Fitting an antibody to the strands of a YmaF family protein

A surface built mostly from beta strands poses an awkward chemical problem. Nonpolar side chains lie among polar and charged ones, and a binder has to cover the former without stranding the latter away from water. Here the surface belongs to a YmaF family protein from Desulfosporinus, possibly a single domain of it, and the binder is an antibody Fv.

Target sequence: MRTGLTHVHSFSFVTSVNDQHSHTIAGQTSLGAAYGVSHVHCYKGTTSWNSGHVHYYSNITGPAIYLADGSHVHCHRGTTAMENNHSHSYCGTDYPSC

Starting antibody: VH: EVQLLESGGGLVQPGGSLRLSCAVSGITVSDYEMNWVRQAPGKGLEWIGIIYDPGTTSYATWAKGRFTISRDNSKNTVYLQMNSLRAEDTAVYYCARDGDDLFSMHTMELWGQGTLVTVSS VL: DIQMTQSPSSVSASVGDRVTITCQSSPSIRFNFLSWYQQKPGKAPKLLIYEASTLESGVPSRFSGSGSGTDFTLTISSLQPEDFATYYCGGYDTNTHKSTFGGGTKVEIK

Folding the sequences together gives this model.
């Protein structure tokens, strides 16, 4: 049985520069899934269009990082799928949720 | 009801080319990630490649350069173009749709019946 | 491409037996990108388990999955006549965005 929270996180951050350009990764995560004493979220999507192409991405976040107000964020880290013989790394934080 | 139906298999000589079709009904193919998988007689499953929602593709290293996946949204169909065919390419070829749920993504939730390709003189 | 090493390659078992099949990835994969498939002769594979341990709809509760990182296990707690089939693990690599299958395990009647 999937154990998840009833919330999602919105995210928006920029990939690394590779092949002299970058892309924006923006979207919404899945509902939460239990991960040890914390939880994670799945996400996927397509980057912004730049330099004539987009990149696919999909992954799970890191565990919850709680803020002073009791809301929390997650880290998104990974590598996009290859397109035009290159890919981009990314490392960003989503927007808080409860 | 969602169905995947592969076609275009048959006998082909070594060095030849063949295009397989995966006709999709019950869903809009461009909303899903679609895989091609093959199985040589008496052997295991071998992943060939995938076409993602936005139309980008990834391939197994052995398939890249010889095999090309494409999609025609107007015909709701995914294709596998196979070039420079060899005897070891003899197999049943399946298309398979990934799950649409973020919890089931990258799992091959629905499979076609397969189409047989025989590469022989 | 990641390697998925599945063992055993075959197992001979009787109805009611507990059957355990393992799948080892190199390098590690995230648990939510590991799946298990059942294939009967002359048929397409059928998804049994996704996210390493979540049963697909309609799959009997005698099937269970576990594991994370590099080591994953499919267990059939009490083998039934309809369970004689070949089983495959499948994995997706979030770094390269490619899938790979294990070599398969044939479960045969003893």
């Amino acid at each position: 049985m999937r154990t998840g929270l009833t919330h999602v996180h919105s995210f928006s951050f920029v990939t690394s520069v590779n092949d002299q350009h970058s892309h924006t990764i923006a979207g919404q995560t899945s509902l939460g899934a239990a991960y040890g004493v914390s939880h994670v979220h799945c996400y996927k999507g397509t980057t912004s269009w730049n330099s004539g192409h987009v990149h696919y991405y999909s992954n799970i976040t890191g565990p919850a990082i709680y803020l002073a107000d009791g809301s929390h964020v997650h880290c998104h880290r990974g590598t996009t799928a290859m397109e035009n013989n290159h890919s981009h790394s990314y490392c960003g934080t989503d927007y808080p949720s409860c | 009801e969602v169905q995947l139906l592969e076609s275009g298999g048959g006998l082909v000589q070594p060095g030849g080319s063949l295009r397989l079709s995966c006709a999709v009904s019950g869903i809009t193919v461009s909303d899903y990630e679609m895989n091609w998988v093959r199985q040589a007689p008496g052997k295991g499953l071998e992943w060939i490649g995938i076409i993602y929602d936005p139309g980008t593709t990834s391939y197994a290293t052995w398939a890249k350069g010889r095999f090309t996946i494409s999609r025609d949204n107007s015909k709701n169909t995914v294709y596998l173009q196979m070039n420079s065919l060899r005897a070891e390419d003899t197999a049943v070829y399946y298309c398979a749709r990934d799950g649409d749920d973020l919890f089931s993504m990258h799992t091959m939730e629905l499979w076609g019946q397969g189409t047989l390709v025989t590469v022989s003189s | 491409d990641i390697q998925m090493t599945q063992s055993p390659s075959s197992v001979s078992a009787s109805v009611g037996d507990r059957v355990t099949i393992t799948c080892q990835s190199s390098p590690s994969i995230r648990f939510n990108f590991l799946s298990w498939y059942q294939q009967k002769p002359g048929k397409a594979p059928k998804l049994l388990i996704y996210e390493a341990s979540t049963l697909e709809s309609g799959v009997p509760s005698r099937f269970s999955g576990s594991g994370s990182g590099t080591d994953f296990t499919l267990t059939i707690s009490s083998l039934q006549p309809e369970d004689f089939a070949t089983y495959y693990c499948g994995g997706y690599d979030t770094n390269t965005h490619k899938s790979t299958f294990g070599g398969g395990t044939k479960v045969e009647i003893k």

Every structure and outcome below comes from a prediction model, so each is a plausible guess and none is a measurement. H: and L: mark the antibody's heavy and light chains, each numbered sequentially, and residues without a prefix belong to the target. Each round mutates the best design so far, the incumbent, and is judged against it.

1. Q: What does L:F33L + L:H97Y do? These positions lie in CDR-L1 and CDR-L3, and their original contacts are unknown because the starting antibody has no reliable placement.

A: The mutant is far more likely to bind, by the model, and becomes the incumbent. L:L33 rests against I60. L:Y97 lies across Y56, Y57, S58, T80 and A81 and hydrogen bonds to the backbone of S58 and T79. Tyrosine's broad ring and polar tip plausibly suit this mixed patch, though the two mutations share the credit.

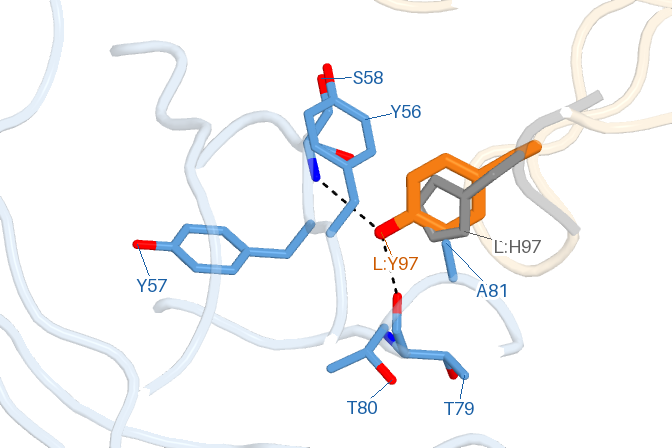
L:H97Y beside Y56, Y57, S58, T79, T80 and A81, with the old side chain gray, the new one orange and target residues blue. These views use one predicted model apiece and draw its polar contacts as dashes; the text counts only contacts that most of the models share.

2. Q: How does H:Y52R + H:L102S + L:F31M + L:L33F fare? H:Y52 touches Y56, and H:L102 in CDR-H3 covers V40, H41, C42 and I60. L:F31 meets Y35, I60 and T61, while L:L33 also contacts I60.

A: Predicted binding is sharply reduced, and no dependable pose remains. Small, polar serine seems a poor cover for a largely nonpolar patch, but any of the mutations could be responsible.

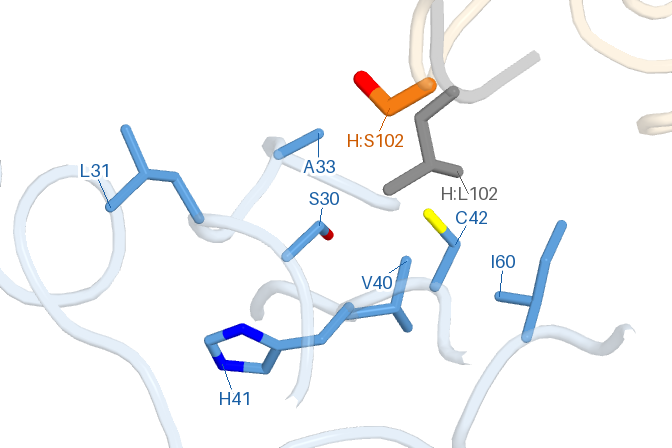
H:L102S laid onto the earlier design's pose, near L31, A33, V40, H41, C42 and I60.

3. Q: Does H:D101T matter? This CDR-H3 aspartate makes no lasting contact with the target.

A: Predicted binding is essentially unchanged, so the incumbent stays. Threonine makes no lasting contact either, which suggests that the charge here matters little.

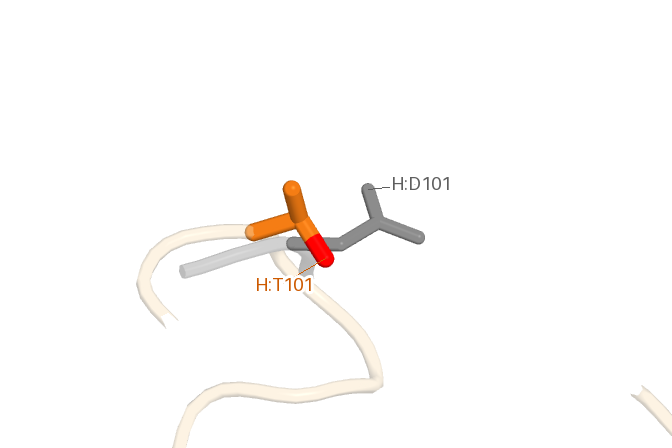
H:D101T, with no target residue close enough to draw.

4. Q: What about H:D101T + H:H106F + L:T54Q + L:N95E? H:D101 and L:T54 have no regular target partners, H:H106 grazes S58, and L:N95 brushes G78 and T79.

A: The set is computed to be favorable, and all four mutations are carried forward. H:F106 packs against I60, L:E95 hydrogen bonds to T79, and L:Q54 skims M1 and R2, while H:T101 stays unengaged. Elsewhere, H:E33 gains a salt bridge with K44 and H:F103 reaches V40. Better burial of I60 and the new polar pairings may both help, but their contributions cannot be separated.

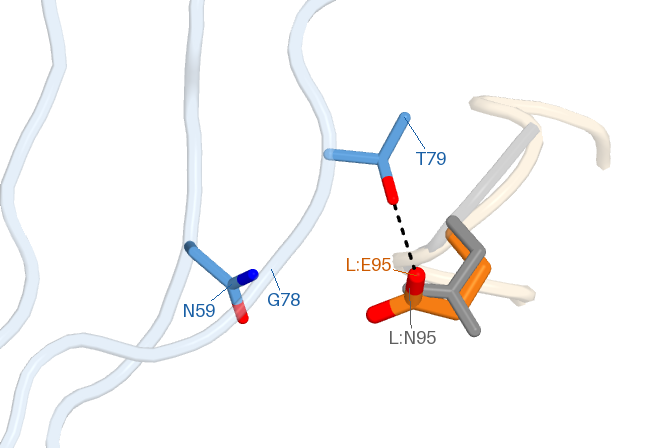
L:N95E with N59, G78 and T79.

5. Q: What follows from H:E33D? This CDR-H1 glutamate forms the K44 salt bridge and a hydrogen bond to Y56.

A: Predicted binding stays about level, and the mutation is not kept. The shorter aspartate loses both contacts, but H:D53 takes over the pairing with K44. That exchange, along with new packing by L:T94 on N59 and L:Y97 on T79, may offset the loss.

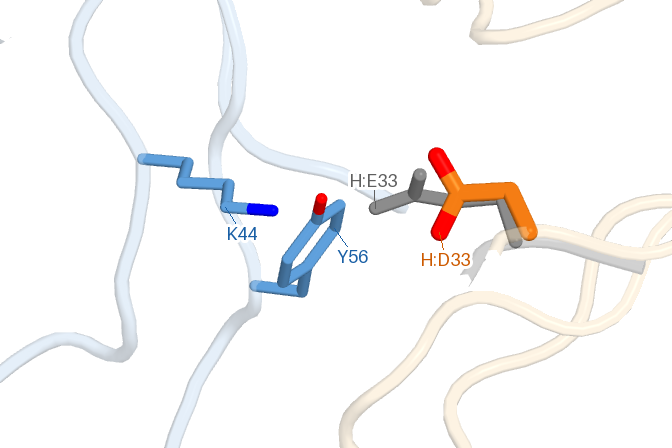
H:E33D with K44 and Y56.

6. Q: What is the effect of H:E33F + H:F103I + L:L33W + L:Y97E? H:E33 pairs with K44 and Y56, H:F103 covers Y35, V40 and I60, L:L33 meets I60, and L:Y97 spans Y56 to S58 and T79 to A81.

A: These mutations are predicted to destabilize the complex severely, and the model cannot settle on a pose. Replacing the tyrosine ring with a charge, removing an acid beside K44 and crowding I60 with tryptophan are all possible causes.

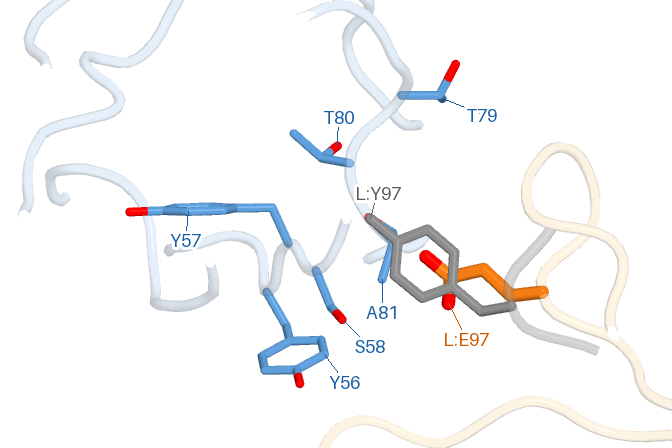
L:Y97E laid onto the earlier design's pose, near Y56, Y57, S58, T79, T80 and A81.

7. Q: What does H:D98N do? This aspartate at the base of CDR-H3 has no persistent target contact.

A: Predicted binding is improved, making this the new incumbent. Asparagine does not engage the target either, although H:F106 now also touches N59. Removing the charge might help the loop settle, but the contacts alone do not explain the gain.

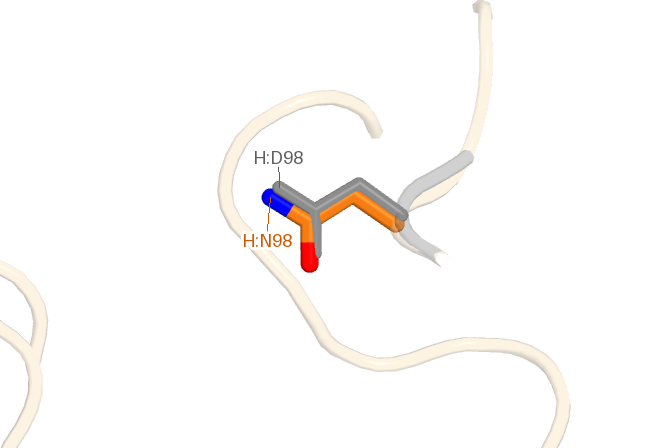
H:D98N, with no target residue near enough to show.

8. Q: How does the model treat H:L102F + L:Y97R? The leucine sits against A33, V40, H41, C42 and I60, and the tyrosine holds its patch around S58 and T79.

A: The pair is computed to be strongly unfavorable, leaving no trustworthy pose. Phenylalanine may be too bulky for the leucine's niche, or flexible, charged arginine may be unable to stand in for a flat ring.

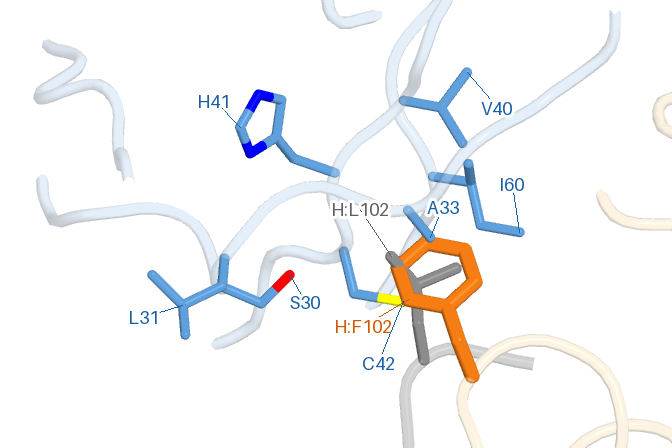
H:L102F with S30, L31, A33, V40, H41, C42 and I60.

9. Q: And H:F106I on its own? This CDR-H3 phenylalanine lies against N59 and I60.

A: By the model, the mutant is much less likely to bind. Isoleucine keeps no stable hold on the target, and H:P54 loses Y56. New contacts from H:E33 to Y56 and L:F31 to Y35 do not compensate. Nonpolar character alone seems insufficient here, and the ring's reach and flat shape probably matter.

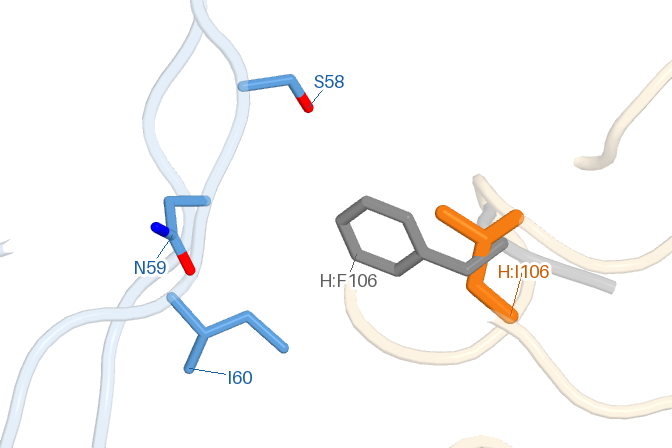
H:F106I with S58, N59 and I60.

10. Q: What happens with H:F106H + L:L33F + L:E95N + L:Y97H, which restores starting residues? The outgoing side chains contact N59 and I60 (H:F106), I60 (L:L33), T79 (L:E95) and the patch around S58 (L:Y97).

A: Predicted binding drops steeply, and the pose is again uncertain. The retained H:N98, H:T101 and L:Q54 appear unable to sustain the interface without these direct contacts.

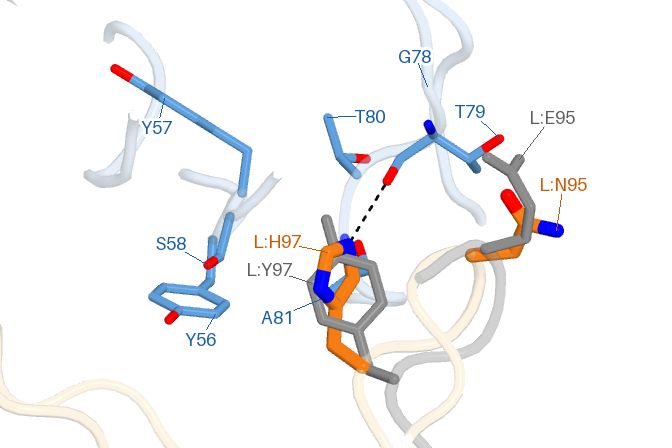
L:Y97H and L:E95N with Y56, Y57, S58, G78, T79, T80 and A81.

11. Q: Where does H:Y52I + H:F103Q lead? H:Y52 in CDR-H2 leans on Y56, and H:F103 covers Y35, V40 and I60.

A: The model predicts a greatly destabilized complex. H:I52 still reaches Y56, but H:Q103 only brushes R2 and A33, and neighboring H:L102 lets go of V40 and H41. Uncovering that nonpolar patch is the likelier cause, though it is not tested alone.

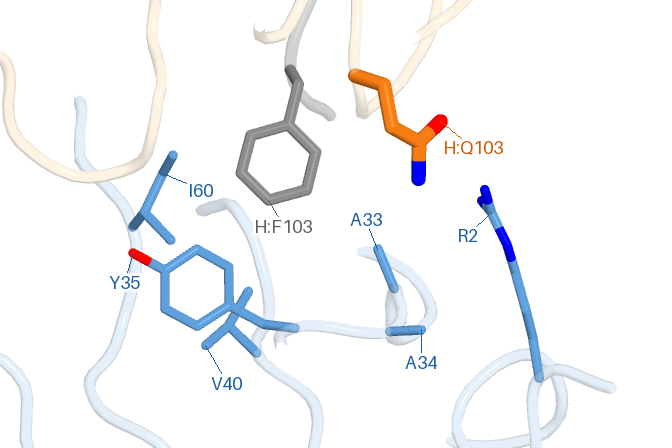
H:F103Q with R2, A33, A34, Y35, V40 and I60.

12. Q: What comes of H:Y52R + H:T101Y + L:Q54I + L:Y97F? H:Y52 touches Y56, H:T101 is unengaged, and L:Q54 grazes R2. L:Y97 both packs on its patch and bonds to the backbone of S58 and T79.

A: The combination is computed to be very unfavorable. H:R52 packs and hydrogen bonds with Y56, and H:Y101 adds packing on T29, S30, Y43 and K44 plus backbone bonds to Q28 and K44. However, L:F97 lacks the tyrosine's hydrogen bonds, L:I54 is out of contact, and H:L102 loses V40 and H41. The new contacts apparently cannot repay those losses.

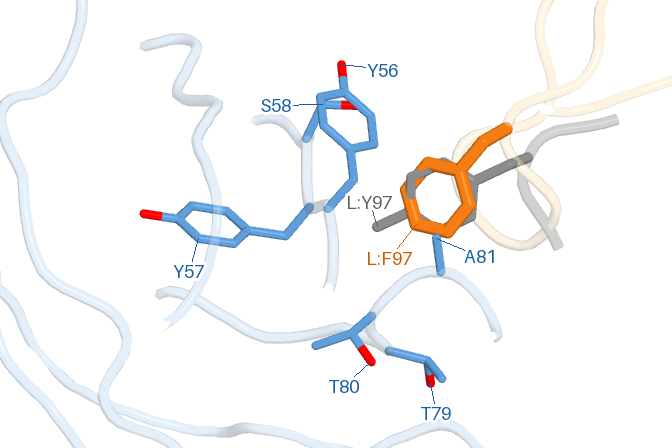
L:Y97F with Y56, Y57, S58, T79, T80 and A81.

13. Q: How does L:F31A + L:Y97F compare? L:F31 rests on I60 and T61, and L:Y97 makes its ring contacts and backbone bonds around S58 and T79.

A: Binding is far less likely, by the model, and the antibody shifts on the target. L:A31 falls out of contact, while L:F97 keeps the ring packing but not the hydrogen bonds. H:P54 and H:T56 also slip off Y56. The missing hydroxyl, the missing L:F31 ring or both could be to blame.

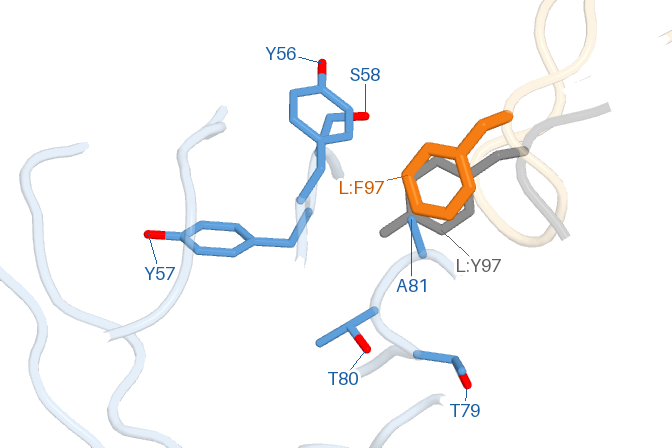
L:Y97F among Y56, Y57, S58, T79, T80 and A81.

14. Q: What does H:F103D + L:F31L bring? Both phenylalanines touch I60, with H:F103 also on Y35 and V40 and L:F31 on T61.

A: Predicted binding is greatly reduced. L:L31 still packs, on Y35 and I60, but H:D103 merely skims R2 and A33, and H:L102 loses V40. As with glutamine in round 11, a polar side chain seems ill suited to this greasy spot, although the light-chain mutation may contribute.

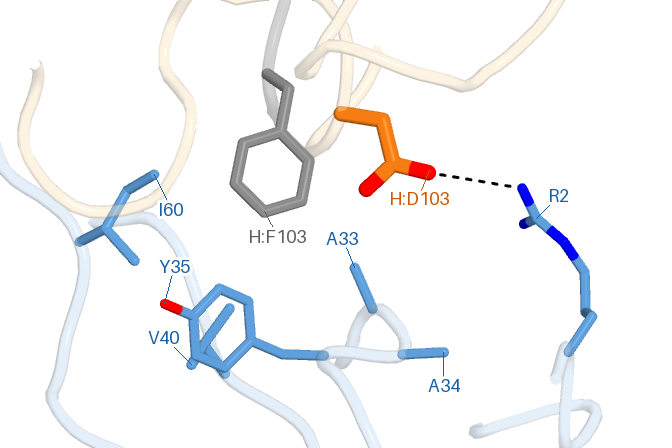
H:F103D with R2, A33, A34, Y35, V40 and I60.

15. Q: What is the result of H:T56I + H:L102W + H:F103Q + L:F31I? H:T56 touches the target's Y56, while the other three surround I60 and extend to V40, C42, Y35 and T61.

A: The set is predicted to destabilize the complex badly, and the pose moves. H:I56 meets V54, H55 and Y56, and H:W102 lies against S30, C42, Y43 and K44. H:Q103 is unengaged and L:I31 touches only Y35. None of the new side chains packs on I60, which suggests the nonpolar cluster has come apart.

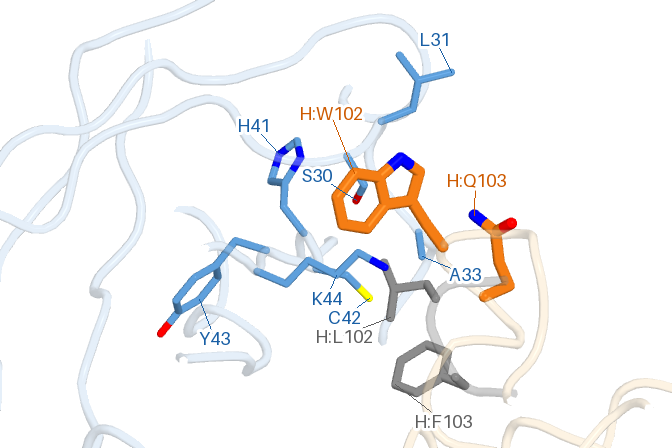
H:L102W and H:F103Q with S30, L31, A33, H41, C42, Y43 and K44.

The best design overall comes from round 7 and carries H:D98N + H:D101T + H:H106F + L:F33L + L:T54Q + L:N95E + L:H97Y. It is far more likely to bind than the start, by the model, and its interface is predicted with confidence.

Final antibody: VH: EVQLLESGGGLVQPGGSLRLSCAVSGITVSDYEMNWVRQAPGKGLEWIGIIYDPGTTSYATWAKGRFTISRDNSKNTVYLQMNSLRAEDTAVYYCARNGDTLFSMFTMELWGQGTLVTVSS VL: DIQMTQSPSSVSASVGDRVTITCQSSPSIRFNLLSWYQQKPGKAPKLLIYEASQLESGVPSRFSGSGSGTDFTLTISSLQPEDFATYYCGGYDTETYKSTFGGGTKVEIK

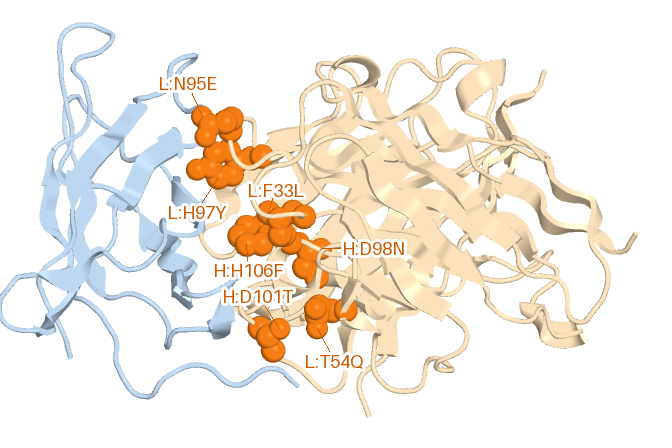
The whole final complex, with the target pale blue, the binder pale orange and side chains that differ from the start as orange spheres.

So what does this target want? The predictions favor nonpolar cover around I60, V40 and Y35, supplied by leucines at H:102 and L:33 and phenylalanines at H:103, H:106 and L:31. They also favor tyrosine at L:97, where the ring packs and the hydroxyl appears to bond to the target's backbone. Of these, only H:106 is tested alone, so the other preferences are inferred from combined mutations.

Around that core, H:Y52, H:P54 and H:T56 meet Y56, H:M105 rests on C42, L:E95 bonds to T79, and acids pair with K44 and R2 through H:E33 and L:E51. The K44 partner seems negotiable. Away from the contacts, the model prefers asparagine to aspartate at H:98. It argues against isoleucine at H:106, polar residues at H:103, resizing H:L102, replacing L:Y97 and gaining contacts at the rim at the expense of the core.